Designing a minibinder against a bacterial cytokinin riboside 5'-monophosphate phosphoribohydrolase

Target sequence: MRRVALFTGSSPGADARWSQAAVELTRSFARRGVGIVYGGASVGLMGAVADAALEEGAEVIGVIPRSVFSAEVPHHGLTGLHEVESMHERKALMASYADAFVALPGGIGTLEEIFEVWTWQQIGLHDKPVAFYDVHGYWQPLLAALDHMVEAGFVRASARDGLVVADNPDGLWAALSPAAPSTP

Starting binder sequence: SRLEELRRRFRSWDNFTEESFDYTIRVFEEAGLDELAADIRRLKELARETGDYELYKSALAAYIAEYLLRQ

In silico complex, binder last:
């Protein structure tokens, strides 16, 4: 695995434990020689994740739309920064540079991003892992909702079983390692 | 439809090349999706500049998904 895409909230959240967990995971992957792909902002949780990876000597690629510059300050210290025209182009390029996708703690925008790449996987447009970093149980209410959708017949059990869920850096790394299970 | 055929071809392409991008652009233009086709042209130029069309396969997939999910 060369690079991982990290989706996270624009806000640091109400509790420092969320940003601390995001940084800890980022450092863990960076120390393993894994590059980071993210939204390209220099501030907030995105900026903290990028700075942590750079401190560990990792490659960091940011993808930032020109349309959000009033709200997001571009990070000019990255290994590479791609300025794009739209949010869709941002997600498309991030998907190309990444070998796996991880949702860190975050809000609706994080959900939109992770569900979009999960949908792309489900319709056969890639086979890259899609993961939730469920640190401190952050994603458990969502995962329970997904389990309900499986039980109700709206989400296939195979799709749900294909999601990677881990609550610590070593567990997530092990689950994202190259021998991902594939069953006919 | 032309886009359902495109998705099937996309999944079966063994070697992702400039021709894969050109075919996709034509399909989007014929469907009247000129703005998305222009985005795909920019993506093709990135692939050409790096010499690595396979790297941008997932980005191209994002544009195919955008249209298919709107159907």
């Amino acid at each position: 695995m060369r690079r991982v895409a990290l989706f996270t909230g624009s806000s640091p959240g109400a509790d420092a434990r969320w940003s601390q967990a995001a940084v800890e995971l980022t450092r863990s992957f960076a120390r393993r020689g894994v590059g980071i792909v993210y939204g390209g902002a220099s501030v907030g949780l995105m900026g903290a994740v990028a700075d942590a990876a750079l401190e560990e000597g990792a490659e960091v690629i940011g993808v930032i739309p020109r349309s959000v510059f009033s709200a997001e300050v571009p990070h000019h210290g990255l290994t590479g920064l791609h300025e794009v025209e739209s949010m869709h182009e941002r997600k498309a390029l991030m998907a190309s540079y990444a070998d796996a996708f991880v949702a860190l703690p975050g809000g609706i925008g994080t959900l939109e991003e992770i569900f979009e790449v999960w949908t792309w996987q489900q319709i056969g447009l890639h086979d890259k892992p899609v993961a939730f970093y469920d640190v401190h149980g952050y994603w458990q209410p969502l995962l329970a909702a997904l389990d309900h959708m499986v039980e109700a017949g709206f989400v296939r059990a195979s799709a749900r079983d294909g999601l990677v869920v881990a609550d610590n850096p070593d567990g997530l790394w092990a689950a994202l390692s190259p021998a991902a299970p594939s069953t006919p | 439809s032309r886009l359902e055929e495109l998705r099937r071809r996309f999944r079966s392409w063994d070697n992702f090349t400039e021709e894969s991008f050109d075919y996709t652009i034509r399909v989007f233009e014929e469907a009247g999706l000129d703005e998305l086709a222009a985005d795909i042209r920019r993506l093709k130029e990135l692939a050409r500049e790096t010499g690595d069309y396979e790297l941008y396969k997932s980005a191209l997939a994002a544009y195919i998904a955008e249209y298919l999910l709107r159907q």

All complexes here are modelled, and the binding outcomes drawn from them are predictions, not measurements.

The first round puts histidine in place of the binder's Tyr56, valine in place of Ala62 and histidine in place of Ala65. The starting design has no reliable placement, so their original contacts are unknown. As long as these replacements are included, the binder is predicted to outbind the start, and it becomes the working design. His56 hydrogen-bonds to target Ser96 and rests against Tyr97, Val62 meets target Trp120, and His65 lies on target Ile123 and Leu125. Covering this largely hydrophobic surface probably helps, though the credit cannot be divided.

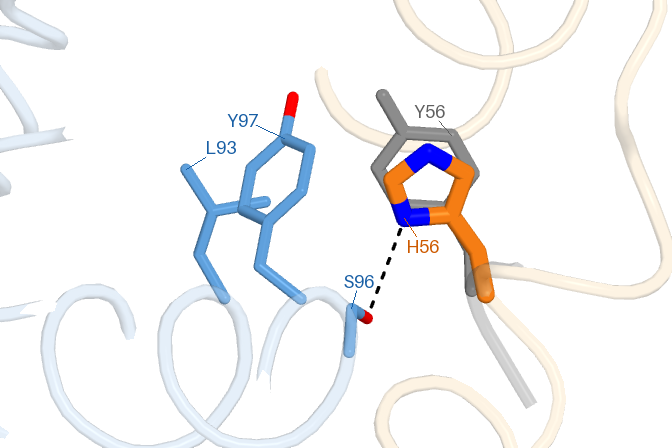
Histidine in place of Tyr56 near target Leu93, Ser96 and Tyr97, with the old side chain gray, the new one orange and target residues blue. Here and below, any dashes link polar atoms that lie close in one sampled model; a bond that most other predictions lack is treated as absent in the text.

Next comes lysine in place of Asp39, which sits in helix 3 near the like-charged target Glu89. Swap it in and the predicted binding ends up far weaker, with no dependable pose. The contacts do not explain this, since the reversal ought to relieve repulsion. Asp39 stays.

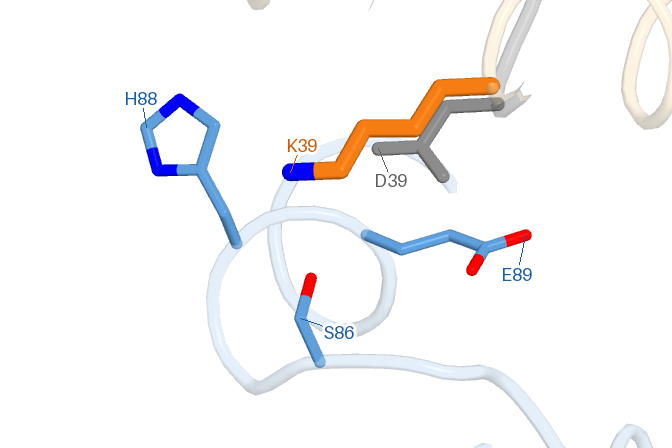
Lysine in place of Asp39, overlaid on the earlier pose, with target Ser86, His88 and Glu89.

In helix 4, round three tries tyrosine in place of Lys57, leucine in place of Ser58 and methionine in place of Val62. Lys57 has no lasting contact, Ser58 grazes target Ala95, Leu125, His126 and Lys128, and Val62 touches Trp120. Our model suggests that the combination severely hinders recognition. The pose becomes uncertain, perhaps because the longer side chains at 58 and 62 crowd the interface.

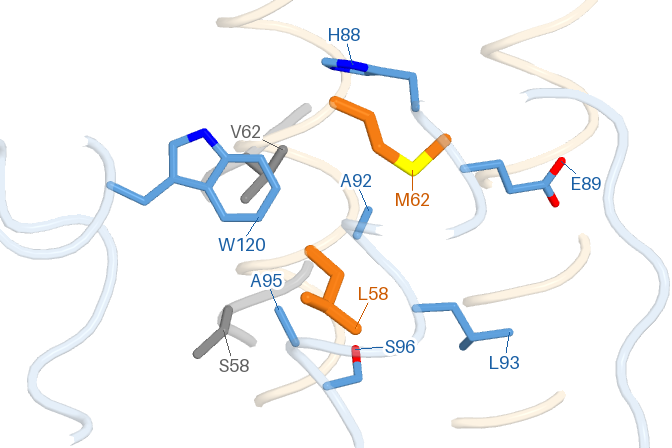
Methionine in place of Val62 and leucine in place of Ser58, overlaid on the earlier pose, near target Ala92, Ala95 and Trp120.

Round four puts leucine in place of Ala59, which lies against target Ala92. As long as leucine is there, the binder is expected to fall far short of the working design. No convincing pose remains, and the likely reason is that this alanine-to-alanine contact leaves little spare room.

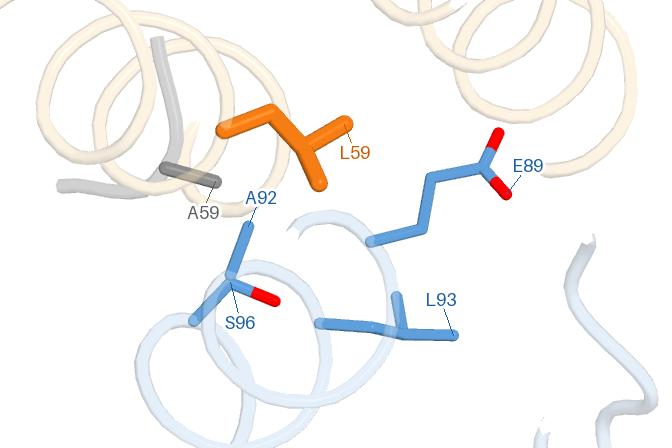
Leucine in place of Ala59, with target Ala92, Leu93 and Ser96.

Round five tests valine in place of His65, the residue covering target Ile123 and Leu125. Swap in valine and the binder ends up weaker in the prediction, without a settled pose. Valine is hydrophobic, but may be too short to cover what the ring does.

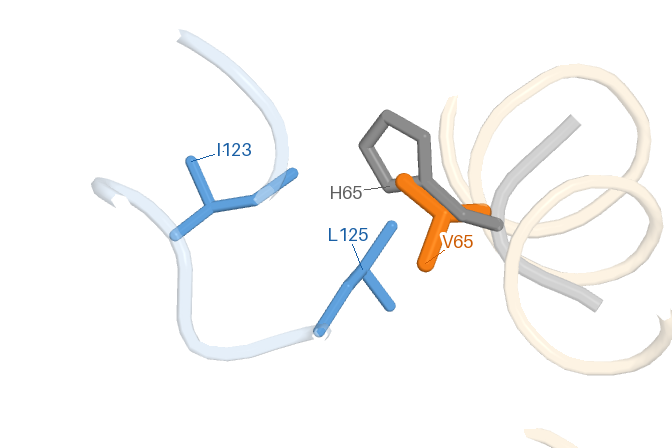
Valine in place of His65, with target Ile123 and Leu125.

Round six combines serine in place of Glu54, leucine in place of Ala59 and methionine in place of Ala61. Glu54, in a loop, has no regular partner, while the alanines touch target Ala92 and Leu125 respectively. Our model suggests that the set badly hinders recognition, leaving no clear pose. Leu59 does that alone, so we learn little about its companions.

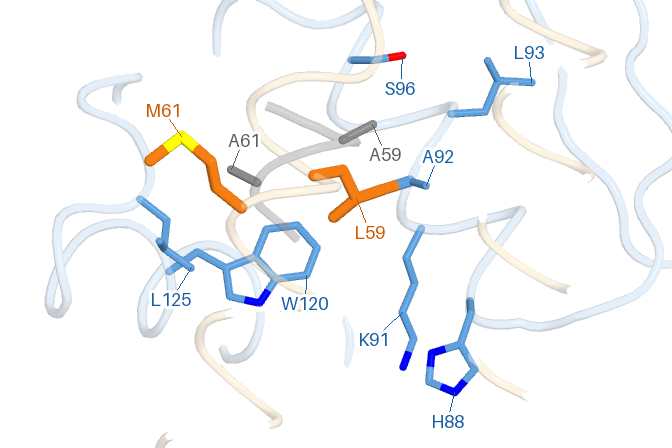
Leucine in place of Ala59 and methionine in place of Ala61, near target Ala92, Trp120 and Leu125.

Round seven brings histidine in place of each of Arg42, Leu46 and Glu66, with phenylalanine in place of Leu43. Arg42 leans on target Glu85 and forms a salt bridge with Glu89. Leu43 brushes target Leu93 and Ser96, Leu46 contacts target His82 and Leu93, and Glu66 hydrogen-bonds to target His88. With these included, the binder is predicted to underperform the working design. Its placement is unreliable, plausibly because charge pairing and hydrophobic packing are disturbed together.

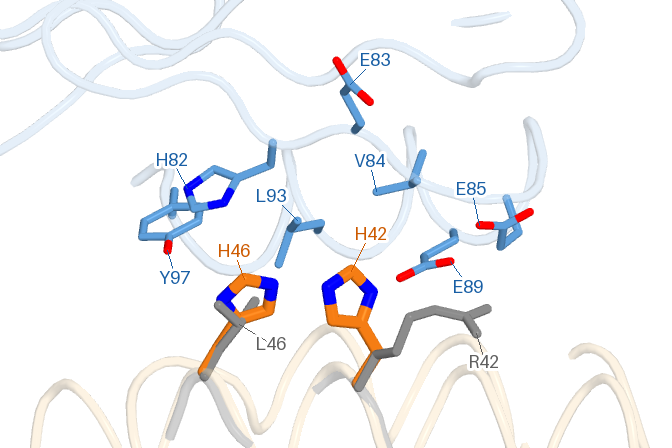
Histidine in place of Leu46 and Arg42, with target His82, Glu85, Glu89 and Leu93.

Round eight has asparagine in place of Asp39, methionine in place of Glu54, leucine in place of Ala59 and glycine in place of Ala61. Asp39 is near target Glu89, Glu54 has no steady partner, and the alanines meet target Ala92 and Leu125. Swap these in and computed binding is much weaker, with no trustworthy pose. Again, Leu59 could account for the loss.

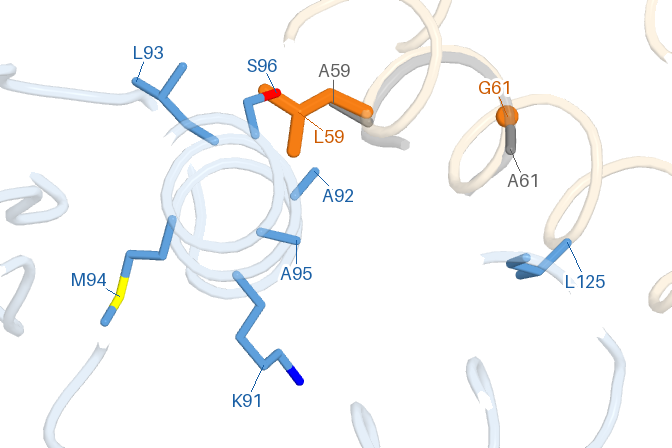
Leucine in place of Ala59 and glycine in place of Ala61, overlaid on the earlier pose, near target Ala92 and Leu125.

Round nine puts tyrosine in place of both Arg42 and His56, valine in place of Leu43 and glutamate in place of Ser58. Arg42 pairs with target Glu89 and His56 bonds to target Ser96, while Leu43 and Ser58 make only glancing contacts. Our model suggests that this hinders recognition. The pose is unresolved, and giving up the salt bridge and histidine contact may contribute.

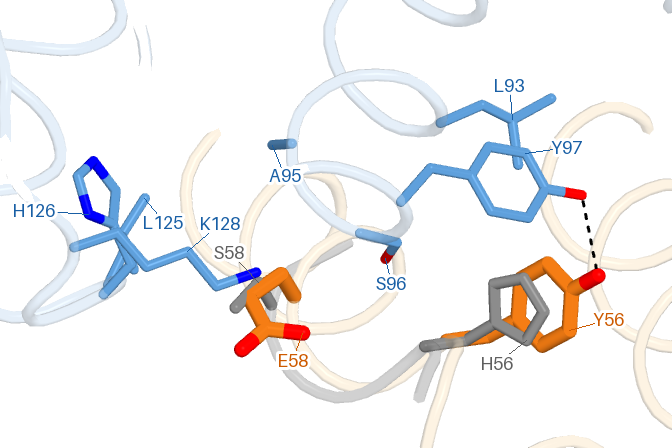
Glutamate in place of Ser58 and tyrosine in place of His56, near target Ala95, Ser96, Tyr97 and His126.

Round ten introduces tryptophan in place of Phe10, valine in place of Ile40, isoleucine in place of Leu46 and glutamate in place of Thr50. Only Leu46 has steady contacts, with target His82 and Leu93. As long as all four are included, the binder should outbind the working design in the model, and they carry forward. Ile46 keeps those contacts, Trp10 skims target Gly124, and Val40 stays out of contact. Glu50 lies against target Tyr97 and hydrogen-bonds to it, while the binder's Leu55 leaves Ser96. The new bond is a plausible contributor, though it is not tested alone.

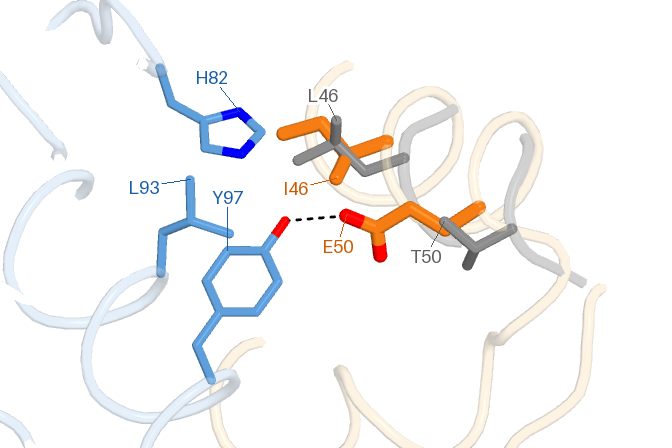
Isoleucine in place of Leu46 and glutamate in place of Thr50, with target His82, Leu93 and Tyr97.

Round eleven tries methionine in place of Phe28, a helix 2 residue with no persistent target contact. Swap it in and we have a stronger predicted binder, which becomes the working design. Met28 makes no steady contact either, so the interface offers no explanation; the binder's own packing may be involved.

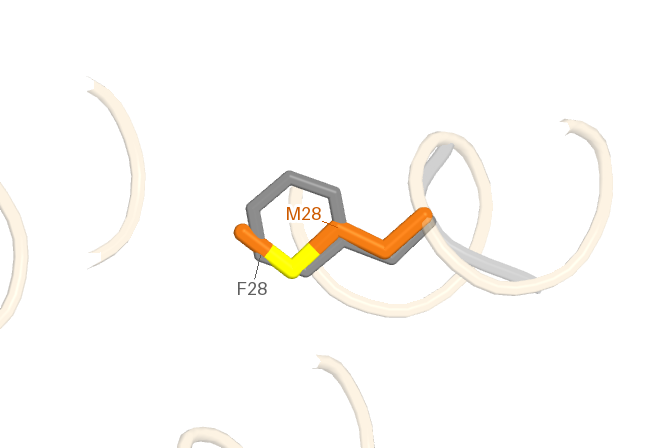
Methionine in place of Phe28, with no target residue near enough to draw.

Round twelve puts glutamate in place of Ala59, opposite target Ala92. Our model suggests that this greatly hinders recognition, and no firm pose emerges. A charged and a hydrophobic side chain now give the same result, pointing to size as the likely problem.

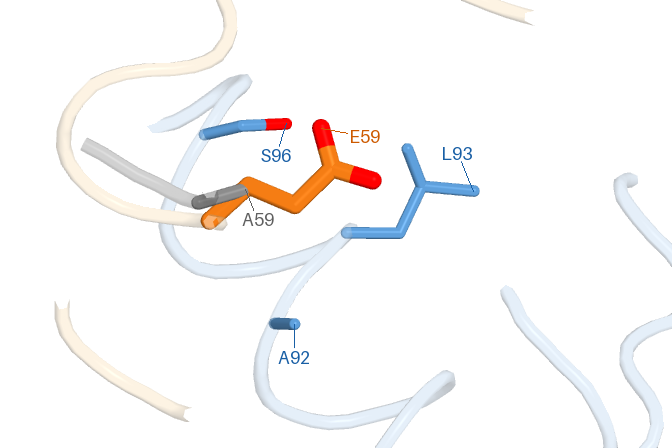
Glutamate in place of Ala59, with target Ala92, Leu93 and Ser96.

Round thirteen uses histidine in place of Arg42, arginine in place of Leu43 and leucine in place of Ile46. Arg42 touches target Glu85 and pairs with Glu89, Leu43 grazes target Leu93, and Ile46 sits against it. With these included, the binder is expected to trail the working design by a wide margin. The pose is undefined. Leu46 was tolerated earlier, so suspicion falls on the lost salt bridge or the new charge near Leu93.

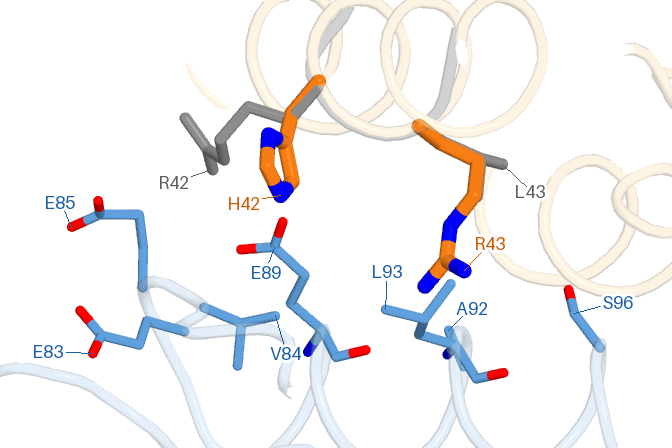
Histidine in place of Arg42 and arginine in place of Leu43, overlaid on the earlier pose, near target Glu85, Glu89 and Leu93.

Round fourteen pairs lysine in place of Asp39, near target Glu89, with glycine in place of Ala61, which now only brushes target Leu125. Swap them in and modelled binding ends up far weaker, with no credible pose. Lys39 had the same effect alone, so the glycine need not be responsible.

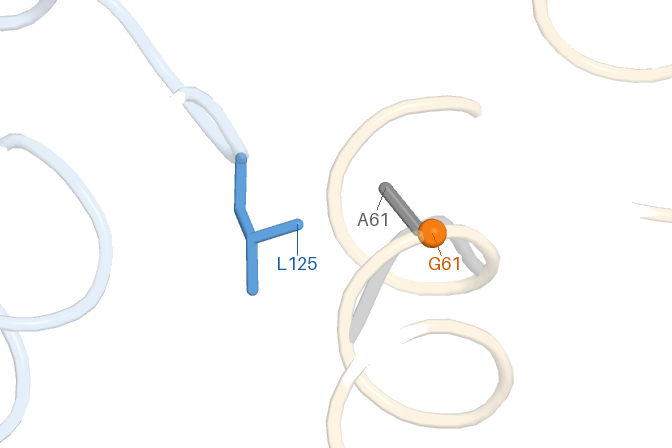
Glycine in place of Ala61, overlaid on the earlier pose, with target Leu125.

Round fifteen tests glycine in place of Arg42, the partner of target Glu85 and Glu89, and threonine in place of Val62, on target Trp120. Our model suggests that the pair hinders recognition. Thr62 still meets Trp120, reaches target Leu125 and hydrogen-bonds to target His88, and the binder's Trp10 settles onto Leu125. Gly42, however, holds no contact. Losing the salt bridge may outweigh those gains, and glycine can also loosen a helix.

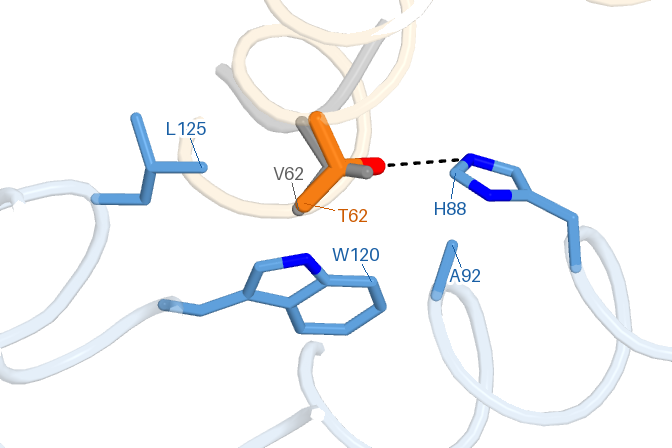
Threonine in place of Val62, with target His88, Ala92, Trp120 and Leu125.

Round sixteen puts valine in place of Ser58 and glycine in place of Ala61. Both old residues lightly touch target Leu125, and Ser58 also skims Ala95, His126 and Lys128. As long as both are included, the binder is predicted to outbind the working design, and they are kept. Val58 nestles against target Ala95 and His126, while Gly61 still grazes Leu125. The binder's Trp10 packs against Leu125, and its Ala59 backbone gains a hydrogen bond to target Ser96 as His56 loses its own. Together, the compact valine and the glycine may let helix 4 seat more snugly.

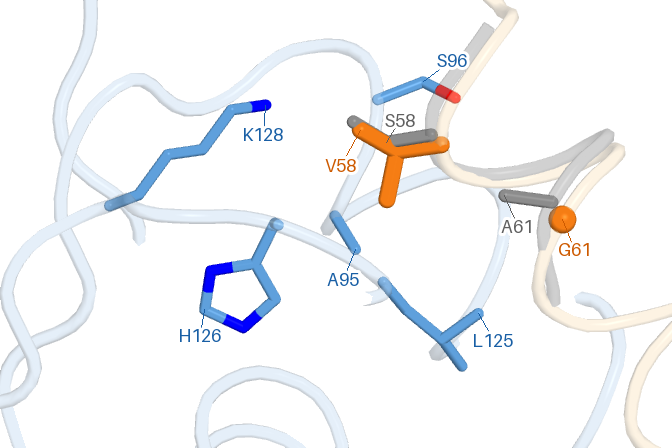
Valine in place of Ser58 and glycine in place of Ala61, with target Ala95, Ser96, Leu125 and His126.

Round seventeen tries isoleucine in place of Glu50, which bonds to target Tyr97, and lysine in place of Val58, which touches target Ala95 and His126. Swap these in and predicted binding is much weaker, with no stable placement. Isoleucine cannot make that hydrogen bond, and lysine brings length and charge near target Lys128; either could be the cause.

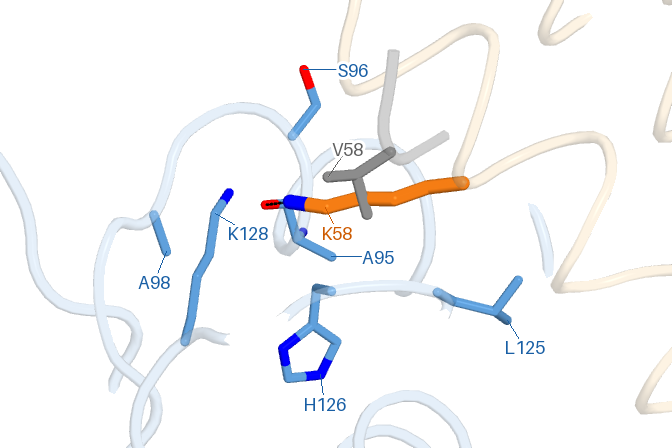
Lysine in place of Val58, with target Ala95, His126 and Lys128.

The best design is the one from round sixteen, with a confidently modelled interface and far better predicted binding than the start.

Its sequence: SRLEELRRRWRSWDNFTEESFDYTIRVMEEAGLDELAADVRRLKEIAREEGDYELHKVALGVYIHEYLLRQ

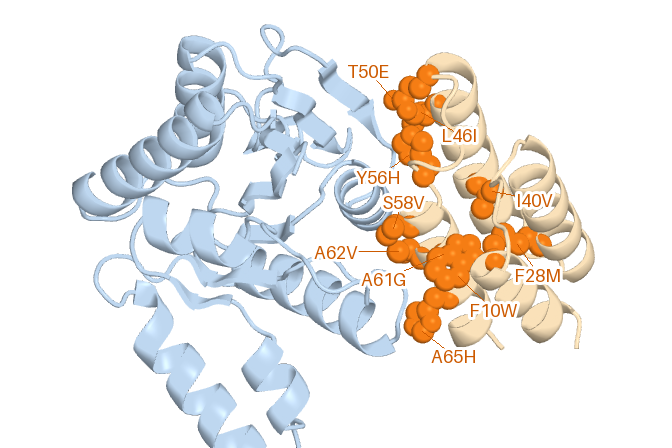
The final complex, with the target pale blue, the binder pale orange and side chains that differ from the start as orange spheres.

The predictions favor a close-fitting helix 4 with compact side chains at its center: valine at 58 against target Ala95 and His126, alanine at 59 against Ala92, and valine at 62 against Ala92 and Trp120, with glycine accepted at 61. Rings cover the surrounding surface, with the binder's His65 on target Ile123 and Leu125, Trp10 on Leu125, Tyr63 on His88 and Ala92, and His56 on Ser96 and Tyr97. Aliphatic Ile46 and Leu55 meet target Leu93 and Tyr97 respectively.

The favored polar partners are arginine at 42 for target Glu89, glutamate at 50 for Tyr97 and glutamate at 66 for His88, although none is tested alone. Methionine is preferred at 28, away from the interface. The clearest things to avoid are a large residue at 59, valine at 65 and lysine at 39, however attractive that charge reversal looks. Every variant that loses Arg42 or carries a longer side chain than valine at 58 also fares worse in the predictions, though always alongside other replacements.